Designing a minibinder against a calcineurin-like phosphoesterase

The target is a calcineurin-like phosphoesterase domain-containing protein from Bacteroidota, possibly a single domain of it.

Target sequence: MIAGKTKFLCLNTNALESDYSNPVPDFSFIEQERQKDITRFEQTVVVMHARPTSDQFNNNVASVFQYSIKQFPNLLYCTNGHDHIYQKEDIFKDGIIYYGTPNIGKRQFLIFTITKDHYTHELVSY

Starting binder, 77 residues: MKKILDKLEPLNDGKNEAYKHKLGDNEYLIIVIDKDGDALIARVKKDGDDETITIFDVDIDDIDLFEQLFKVIDKLN

A model of the two together, with the target as the first chain:
């Protein structure tokens, strides 16, 4: 999905939902999205369910996943749910930070502000 | 629960269990959800040259938490 100049790459990464007909992560889909609309956005954000290192991510392919998403133009950061805790981690030590979102039942959420080539984030409690 | 998903536009031709919903001219929801209703919901709003992304982790089967989500979104506007 493209909004403004940012592509939001939305991925099912919950490996418990994988089967022979529906691989998770779907690397064929990721490659298709990498080739689409390349002139319509200037930066990329990944939105996923389970992050690499999570118990429900297929960690056997974590390095392939990292490589695949880094082929997108100007990957700014990744965000995930599932673990229900706030997290901020440069999982692969490559400068790409994965932000875990806390559950709304804790009265918390994340805000990201994206500007040209830059972003900030804030954990909000209410 | 499924009633809300029925009104949403599927992303990726239904692949990756991702959905989009337009809230206004420059405002969208992105919903990435598993089969058990555990969802990551991102409200994306463009304001000039800036984009604001507000992200929630919600179980959509929990009606009270889902209503709380929309109350927070209303306050952000």
């Amino acid at each position: 999905m493209i909004a403004g100049k940012t592509k939001f790459l939305c991925l099912n990464t919950n490996a418990l939902e994988s089967d022979y007909s529906n691989p998770v992560p779907d690397f064929s889909f990721i490659e298709q999205e990498r080739q689409k609309d390349i002139t319509r956005f200037e930066q990329t954000v990944v939105v996923m369910h389970a992050r690499p290192t999570s118990d429900q991510f297929n960690n056997n392919v974590a390095s392939v996943f990292q490589y695949s998403i880094k082929q997108f133009p100007n990957l700014l950061y990744c965000t995930n749910g599932h673990d229900h805790i706030y997290q901020k981690e440069d999982i692969f030590k490559d400068g790409i930070i994965y932000y875990g979102t806390p559950n709304i039942g804790k009265r918390q959420f994340l805000i990201f502000t994206i500007t040209k080539d830059h972003y900030t984030h804030e954990l909000v409690s209410y | 629960m499924k009633k809300i998903l029925d009104k949403l536009e599927p992303l990726n031709d239904g692949k990756n269990e991702a959905y989009k919903h337009k809230l206004g001219d420059n405002e969208y929801l992105i919903i990435v959800i598993d089969k058990d209703g555990d969802a990551l919901i991102a409200r994306v709003k463009k304001d000039g040259d800036d984009e604001t992304i507000t992200i929630f982790d919600v179980d959509i089967d929990d009606i009270d938490l889902f209503e709380q989500l929309f109350k927070v979104i209303d306050k952000l506007n």

The site centres on a target strand, where L110, F112 and I114 pair with the backbone of binder strand 4. Around it lie hydrophobic target residues, including M1, F8, I104 and F109, and polar loops carrying H49, H82, H84 and N103.

Structures and binding effects here are a prediction model's presumably reasonable guesses, and none is measured. Each design modifies the best one so far, called the template. Changes always refer to binder residues.

1. With E17I/D50N, predicted binding is unchanged. Isoleucine in the binder loop removes a negative charge near target E17 and touches target N12. On strand 4, asparagine only grazes target T115, where aspartate sat more closely. Relieving the apparent repulsion brings no net gain in this pair, so the starting binder remains the template.

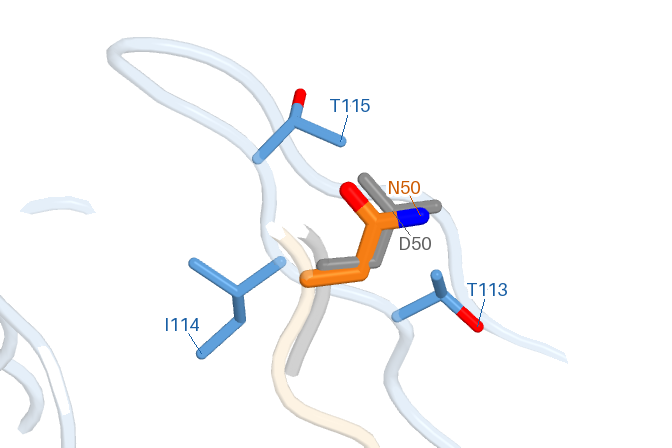
D50N beside target T113, I114 and T115, with the old side chain gray, the new one orange and target residues blue. Throughout, dashed lines are the polar contacts of just the one model drawn; the text goes by what most predictions agree on, which may be fewer bonds.

2. K46E/Q68K scores level with the template. On strand 3, glutamate touches target A3 and hydrogen-bonds to the backbone of G4, which lysine simply rested against. On helix 2, the new lysine gives up glutamine's hydrogen bonds to target Y126 and the I104 backbone. The effects may be minor or may cancel.

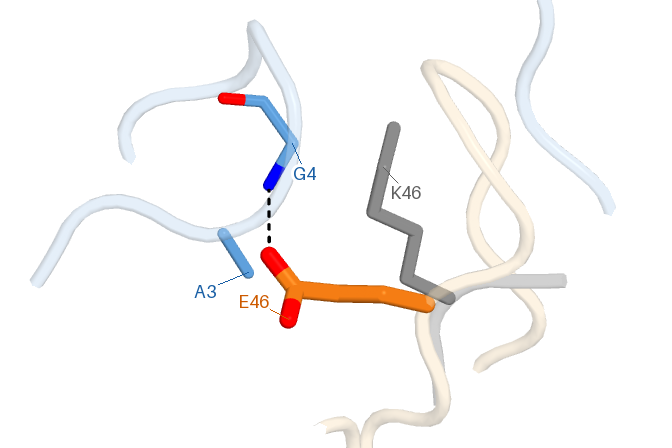
K46E next to target A3 and G4.

3. V32L/D49M has a neutral predicted effect. Valine on strand 2 touches target C10, and the longer leucine also reaches V47, M48 and H49. Loop position 49 only brushes target I114 either way. Extra contact alone does not make a better design.

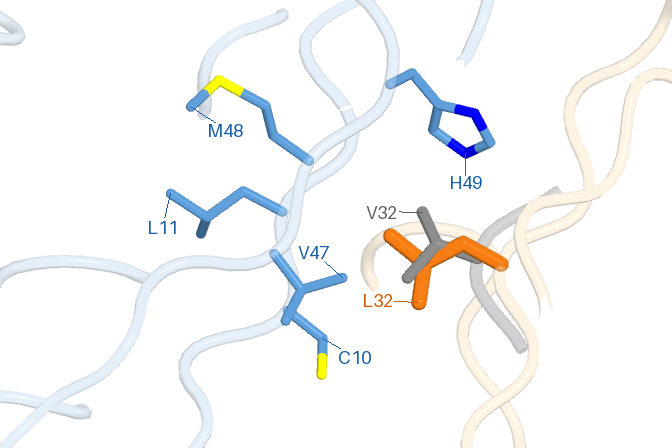
V32L among target C10, V47, M48 and H49.

4. Predicted affinity is higher with E51A/I53V, which becomes the template. Both strand 4 side chains shrink: alanine drops the hydrogen bonds to target T6 and the K5 backbone, while valine still meets F8 but no longer presses against F112 and I114. Backbone pairing survives and now extends to binder D49 and target K5. Smaller side chains may let the strands settle together, though neither change can be credited alone.

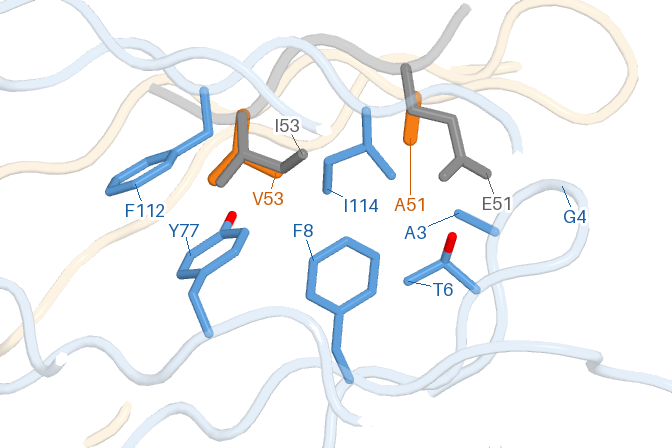
E51A/I53V with target T6, F8, F112 and I114.

5. A18W/L40M leaves predicted affinity about the same. Tryptophan on strand 1 spreads over target C10, L11, V47 and M48, where alanine hardly reached C10. Meanwhile, methionine on strand 3 loses leucine's contacts with target V47 and T101, and binder N16 loses its bond to target N12. Gains and losses plausibly offset each other.

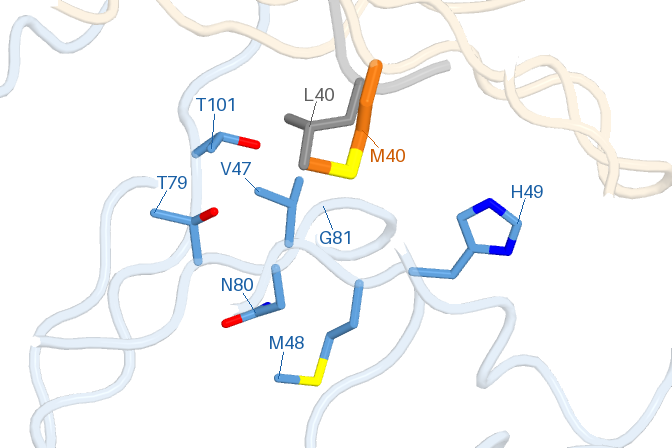
L40M near target V47, N80, G81 and T101.

6. D57E is expected to help and is carried forward. Both acids on strand 4 hydrogen-bond to the target H84 side chain and pair with the I104 backbone. Glutamate bonds to the backbone of target H82 in place of that of H84, and its own backbone now pairs with P102 too. The charge is the same, so the extra methylene probably provides a more comfortable reach into these loops.

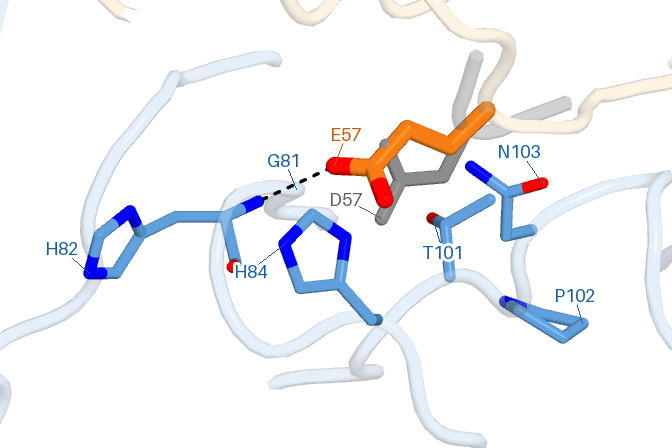
D57E with target H82, H84, P102 and N103.

7. K46V/V53A scores below the template. Position 46 loses its charge and shifts from target G4 to A3. Alanine at 53 retains the contact with target F8 and the backbone pairing with F112, but offers less hydrophobic surface. This may trim the side chain too far, although K46V could also be responsible.

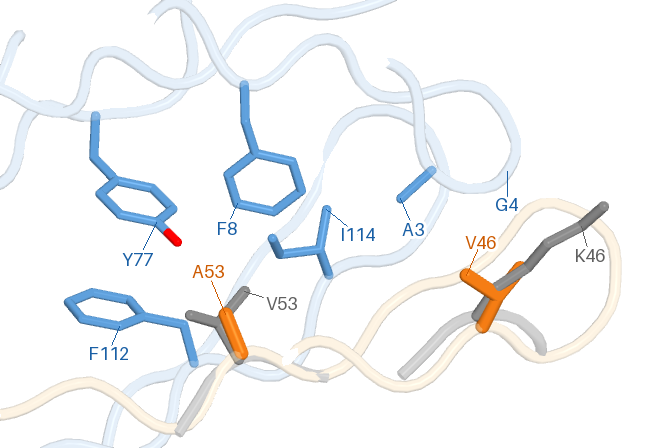
K46V/V53A alongside target A3, G4, F8 and F112.

8. For K15F/E17K, the predicted effect is negative. Lysine turns the like-charge encounter with target E17 into a salt bridge, while phenylalanine, replacing a lysine with no stable partner, only skims target N12 and N22. The contacts do not explain the decline, but they show that a new salt bridge guarantees nothing.

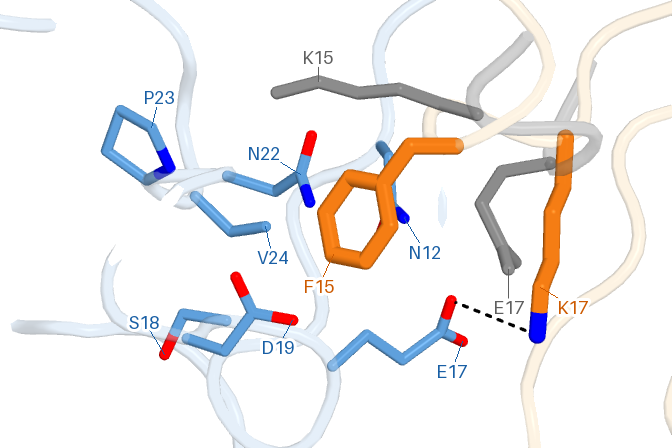
K15F/E17K near target N12, E17 and N22.

9. Predicted binding is reduced by I30L/D36N. Leucine on strand 2 meets target M1 and F8, just as isoleucine does. In the loop, asparagine loses aspartate's hydrogen bond to target Q56. That bond is the more visible loss, but this design cannot separate it from the altered shape at 30.

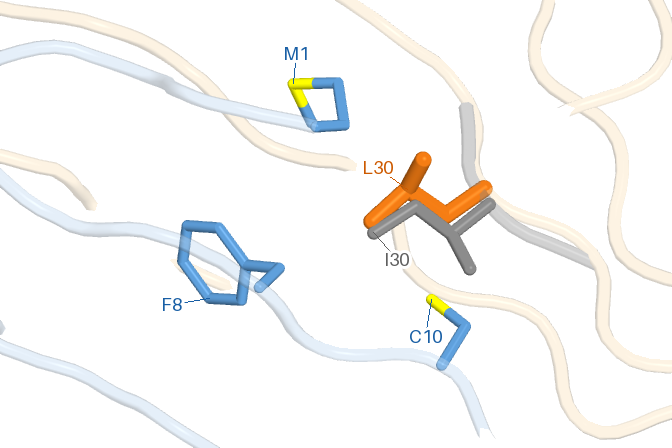
I30L against target M1, F8 and C10.

10. D49T/F56Y is expected to hurt. Threonine preserves the backbone pairing with target K5, and tyrosine on strand 4 lies against target I104 and F109 as phenylalanine does. A hydroxyl may be unwelcome in that hydrophobic spot, or threonine may suit the binder's turn poorly. The contacts do not settle which.

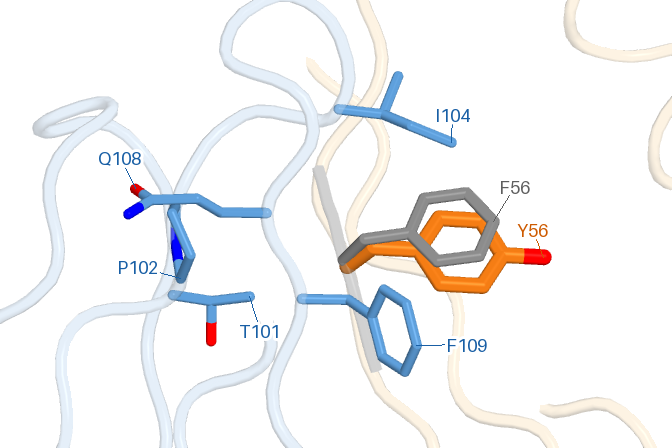
F56Y beside target I104 and F109.

11. I30L alone gives lower predicted affinity. Leucine keeps the contacts with target M1 and F8 and even adds C10, while binder D36 and L76 lose target Q56 and Y126, respectively. Beta-branched isoleucine probably suits this strand better. This change could therefore account for design 9 without any cost from D36N.

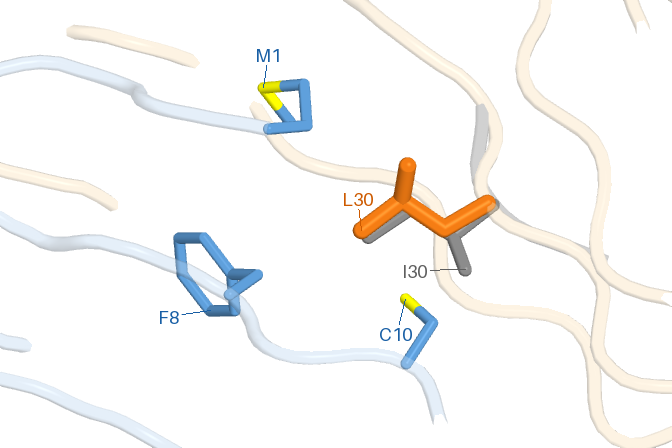
I30L with target M1, F8 and C10 around it.

12. L69Y/N77Q scores above the template and replaces it. Tyrosine on helix 2 takes over leucine's contact with target I104, and the terminal residue stays at the fringe, near target I111. The ring may cover I104 better, but no new contact explains the gain, and the two changes are not tested separately.

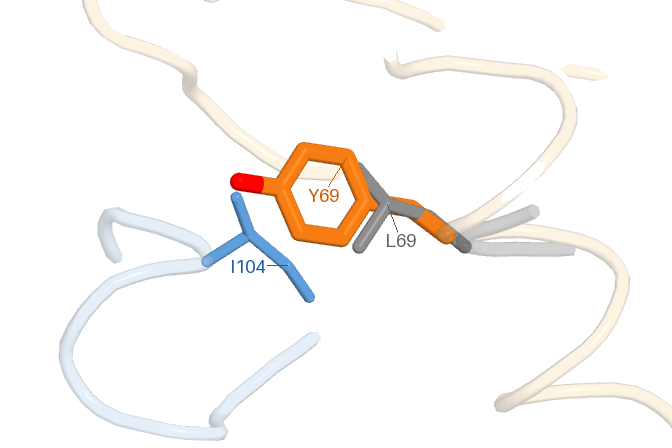
L69Y next to target I104.

13. With E57N/I73M, predicted binding is reduced. Asparagine keeps the backbone pairing but loses glutamate's hydrogen bonds to target H82, H84 and N103. Methionine on helix 2 retains target F109 and adds I104. The shorter, uncharged residue at 57 is the likelier cause, though methionine may contribute.

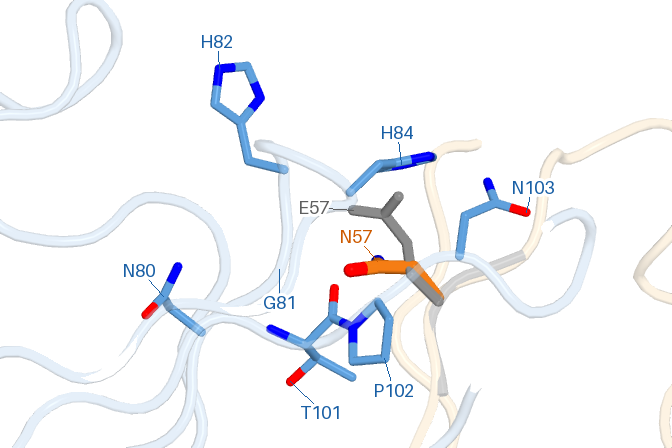
E57N among target G81, H82, H84 and N103.

14. The predicted effect of N12L/D34T is negative. Leucine in the loop touches target F29 as asparagine does. Threonine on strand 2 stays against target H49 and removes a like charge near E17, but forfeits the hydrogen bond to N14. Binder E57 also loses its hold on target N103. Either change could be behind the decline.

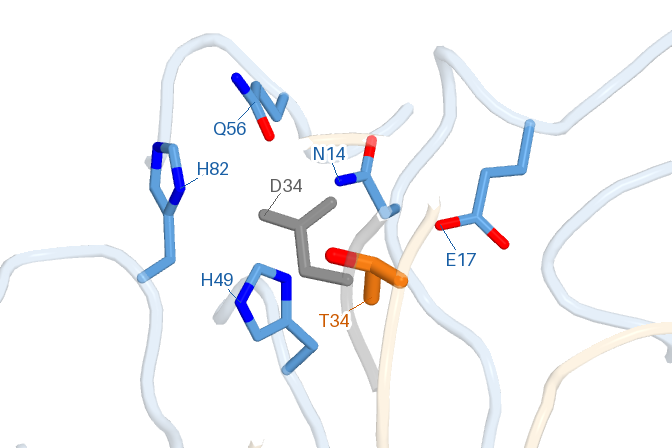
D34T with target N14, E17 and H49.

15. D36S/A51L is expected neither to help nor to hurt. Serine gives up the bond to target Q56. Leucine keeps the backbone pairing with target I114 and adds side-chain contact with A3, T6, F8 and I114, but binder D49 no longer pairs with target K5. Position 51 thus seems able to take some bulk, without a net benefit here.

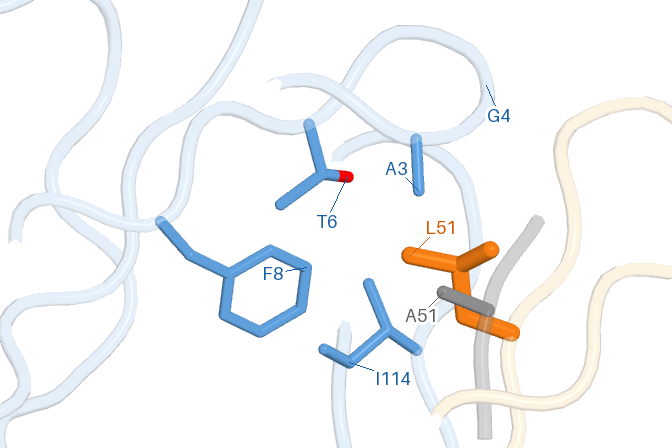
A51L amid target A3, T6, F8 and I114.

16. N16F/D34A scores about the same as the template. Phenylalanine extends the loop's contact from target N12 to C10, L11 and F29. Alanine, like threonine in design 14, loses both the bond to target N14 and the repulsion with E17. Aspartate at 34 is therefore replaceable, at least alongside this phenylalanine.

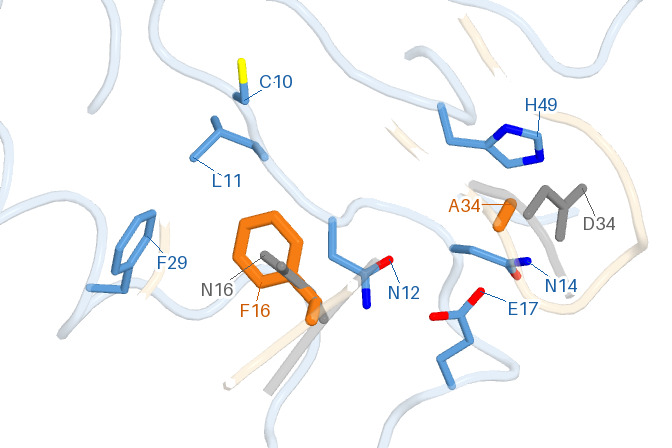
N16F/D34A near target C10, N12, N14, F29 and H49.

17. Predicted binding is unchanged by D36G. Removing this loop side chain removes the hydrogen bond to target Q56 and disturbs no other contact. The bond appears to be worth little, as is common when water can satisfy the same groups.

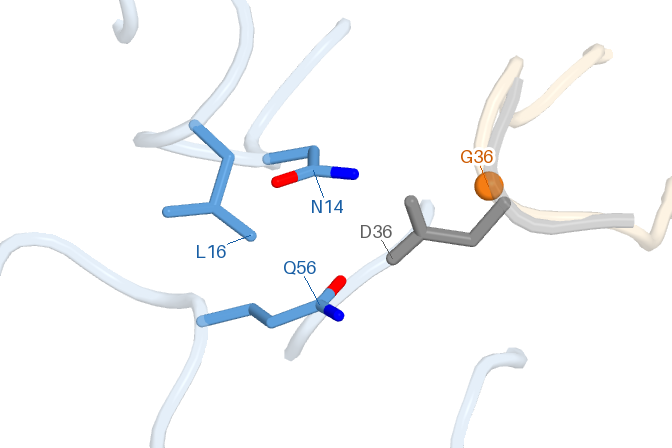
D36G beside target N14, L16 and Q56.

18. A51E/E57D, which restores two starting residues, lowers predicted affinity. Glutamate at 51 regains its bonds to target K5 and T6, while binder D49 loses its pairing with K5. Aspartate at 57 still bonds to target H82 and H84, but no longer to N103. The result agrees with designs 4 and 6, without showing how the cost divides.

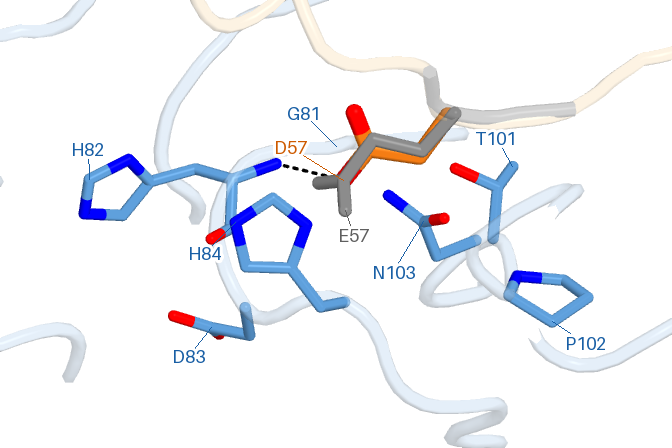
E57D with target H82, H84, P102 and N103.

19. D59N/V72I has no clear predicted effect, and the template stays. Asparagine on strand 4 preserves aspartate's hydrogen bond to target N103, and isoleucine on helix 2 leans on target Y126 as valine does. Both conservative replacements seem to do the same jobs as the originals.

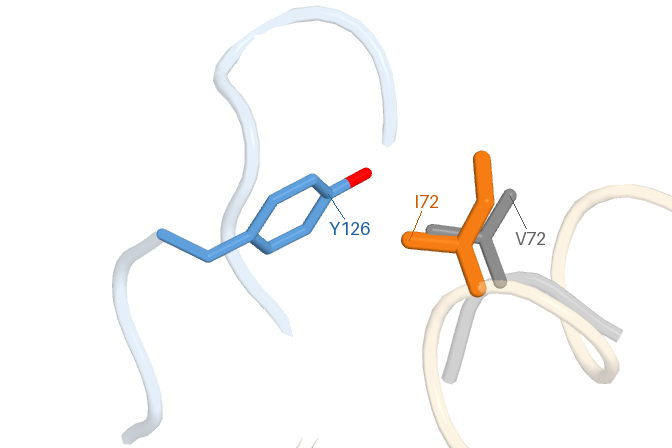
V72I next to target Y126.

The best binder is design 12, which carries E51A/I53V/D57E/L69Y/N77Q. It scores far above the starting binder, and its interface is predicted with confidence.

Final sequence: MKKILDKLEPLNDGKNEAYKHKLGDNEYLIIVIDKDGDALIARVKKDGDDATVTIFEVDIDDIDLFEQYFKVIDKLQ

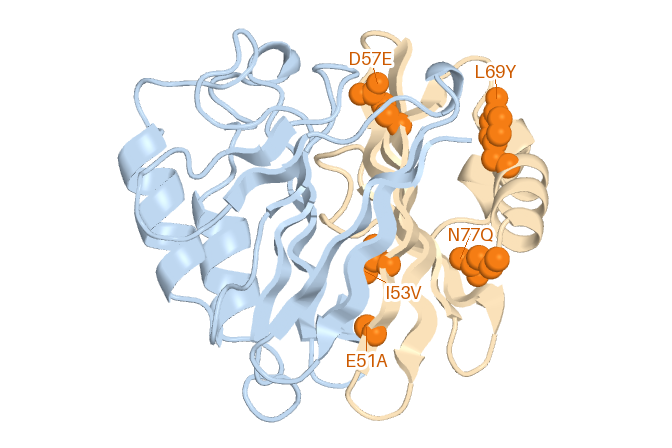
The final complex, with the target pale blue, the binder pale orange and side chains that differ from the start as orange spheres.

The predictions favor a binder whose strand 4 pairs with the target backbone at P102, I104, L110, F112 and I114. The clearest side-chain preference is for glutamate at binder 57, reaching target H82, H84 and N103. Alanine at 51 and valine at 53 are favored as a pair, as are tyrosine at 69 and glutamine at 77.

Hydrophobic contacts flank this strand. Binder I30, V44 and V53 gather around target F8, while binder F56, V58, Y69, V72, I73 and L76 cover the surface formed by target I104, F109 and Y126. Binder position 36 needs no side chain at all.

The predictions argue against leucine at 30 and shorter side chains at 57. Alanine at 53 and tyrosine at 56 are also suspect, though only from paired changes. Designs that add hydrophobic bulk at 16, 18 or 32, or relieve the repulsion near target E17, bring no predicted gain.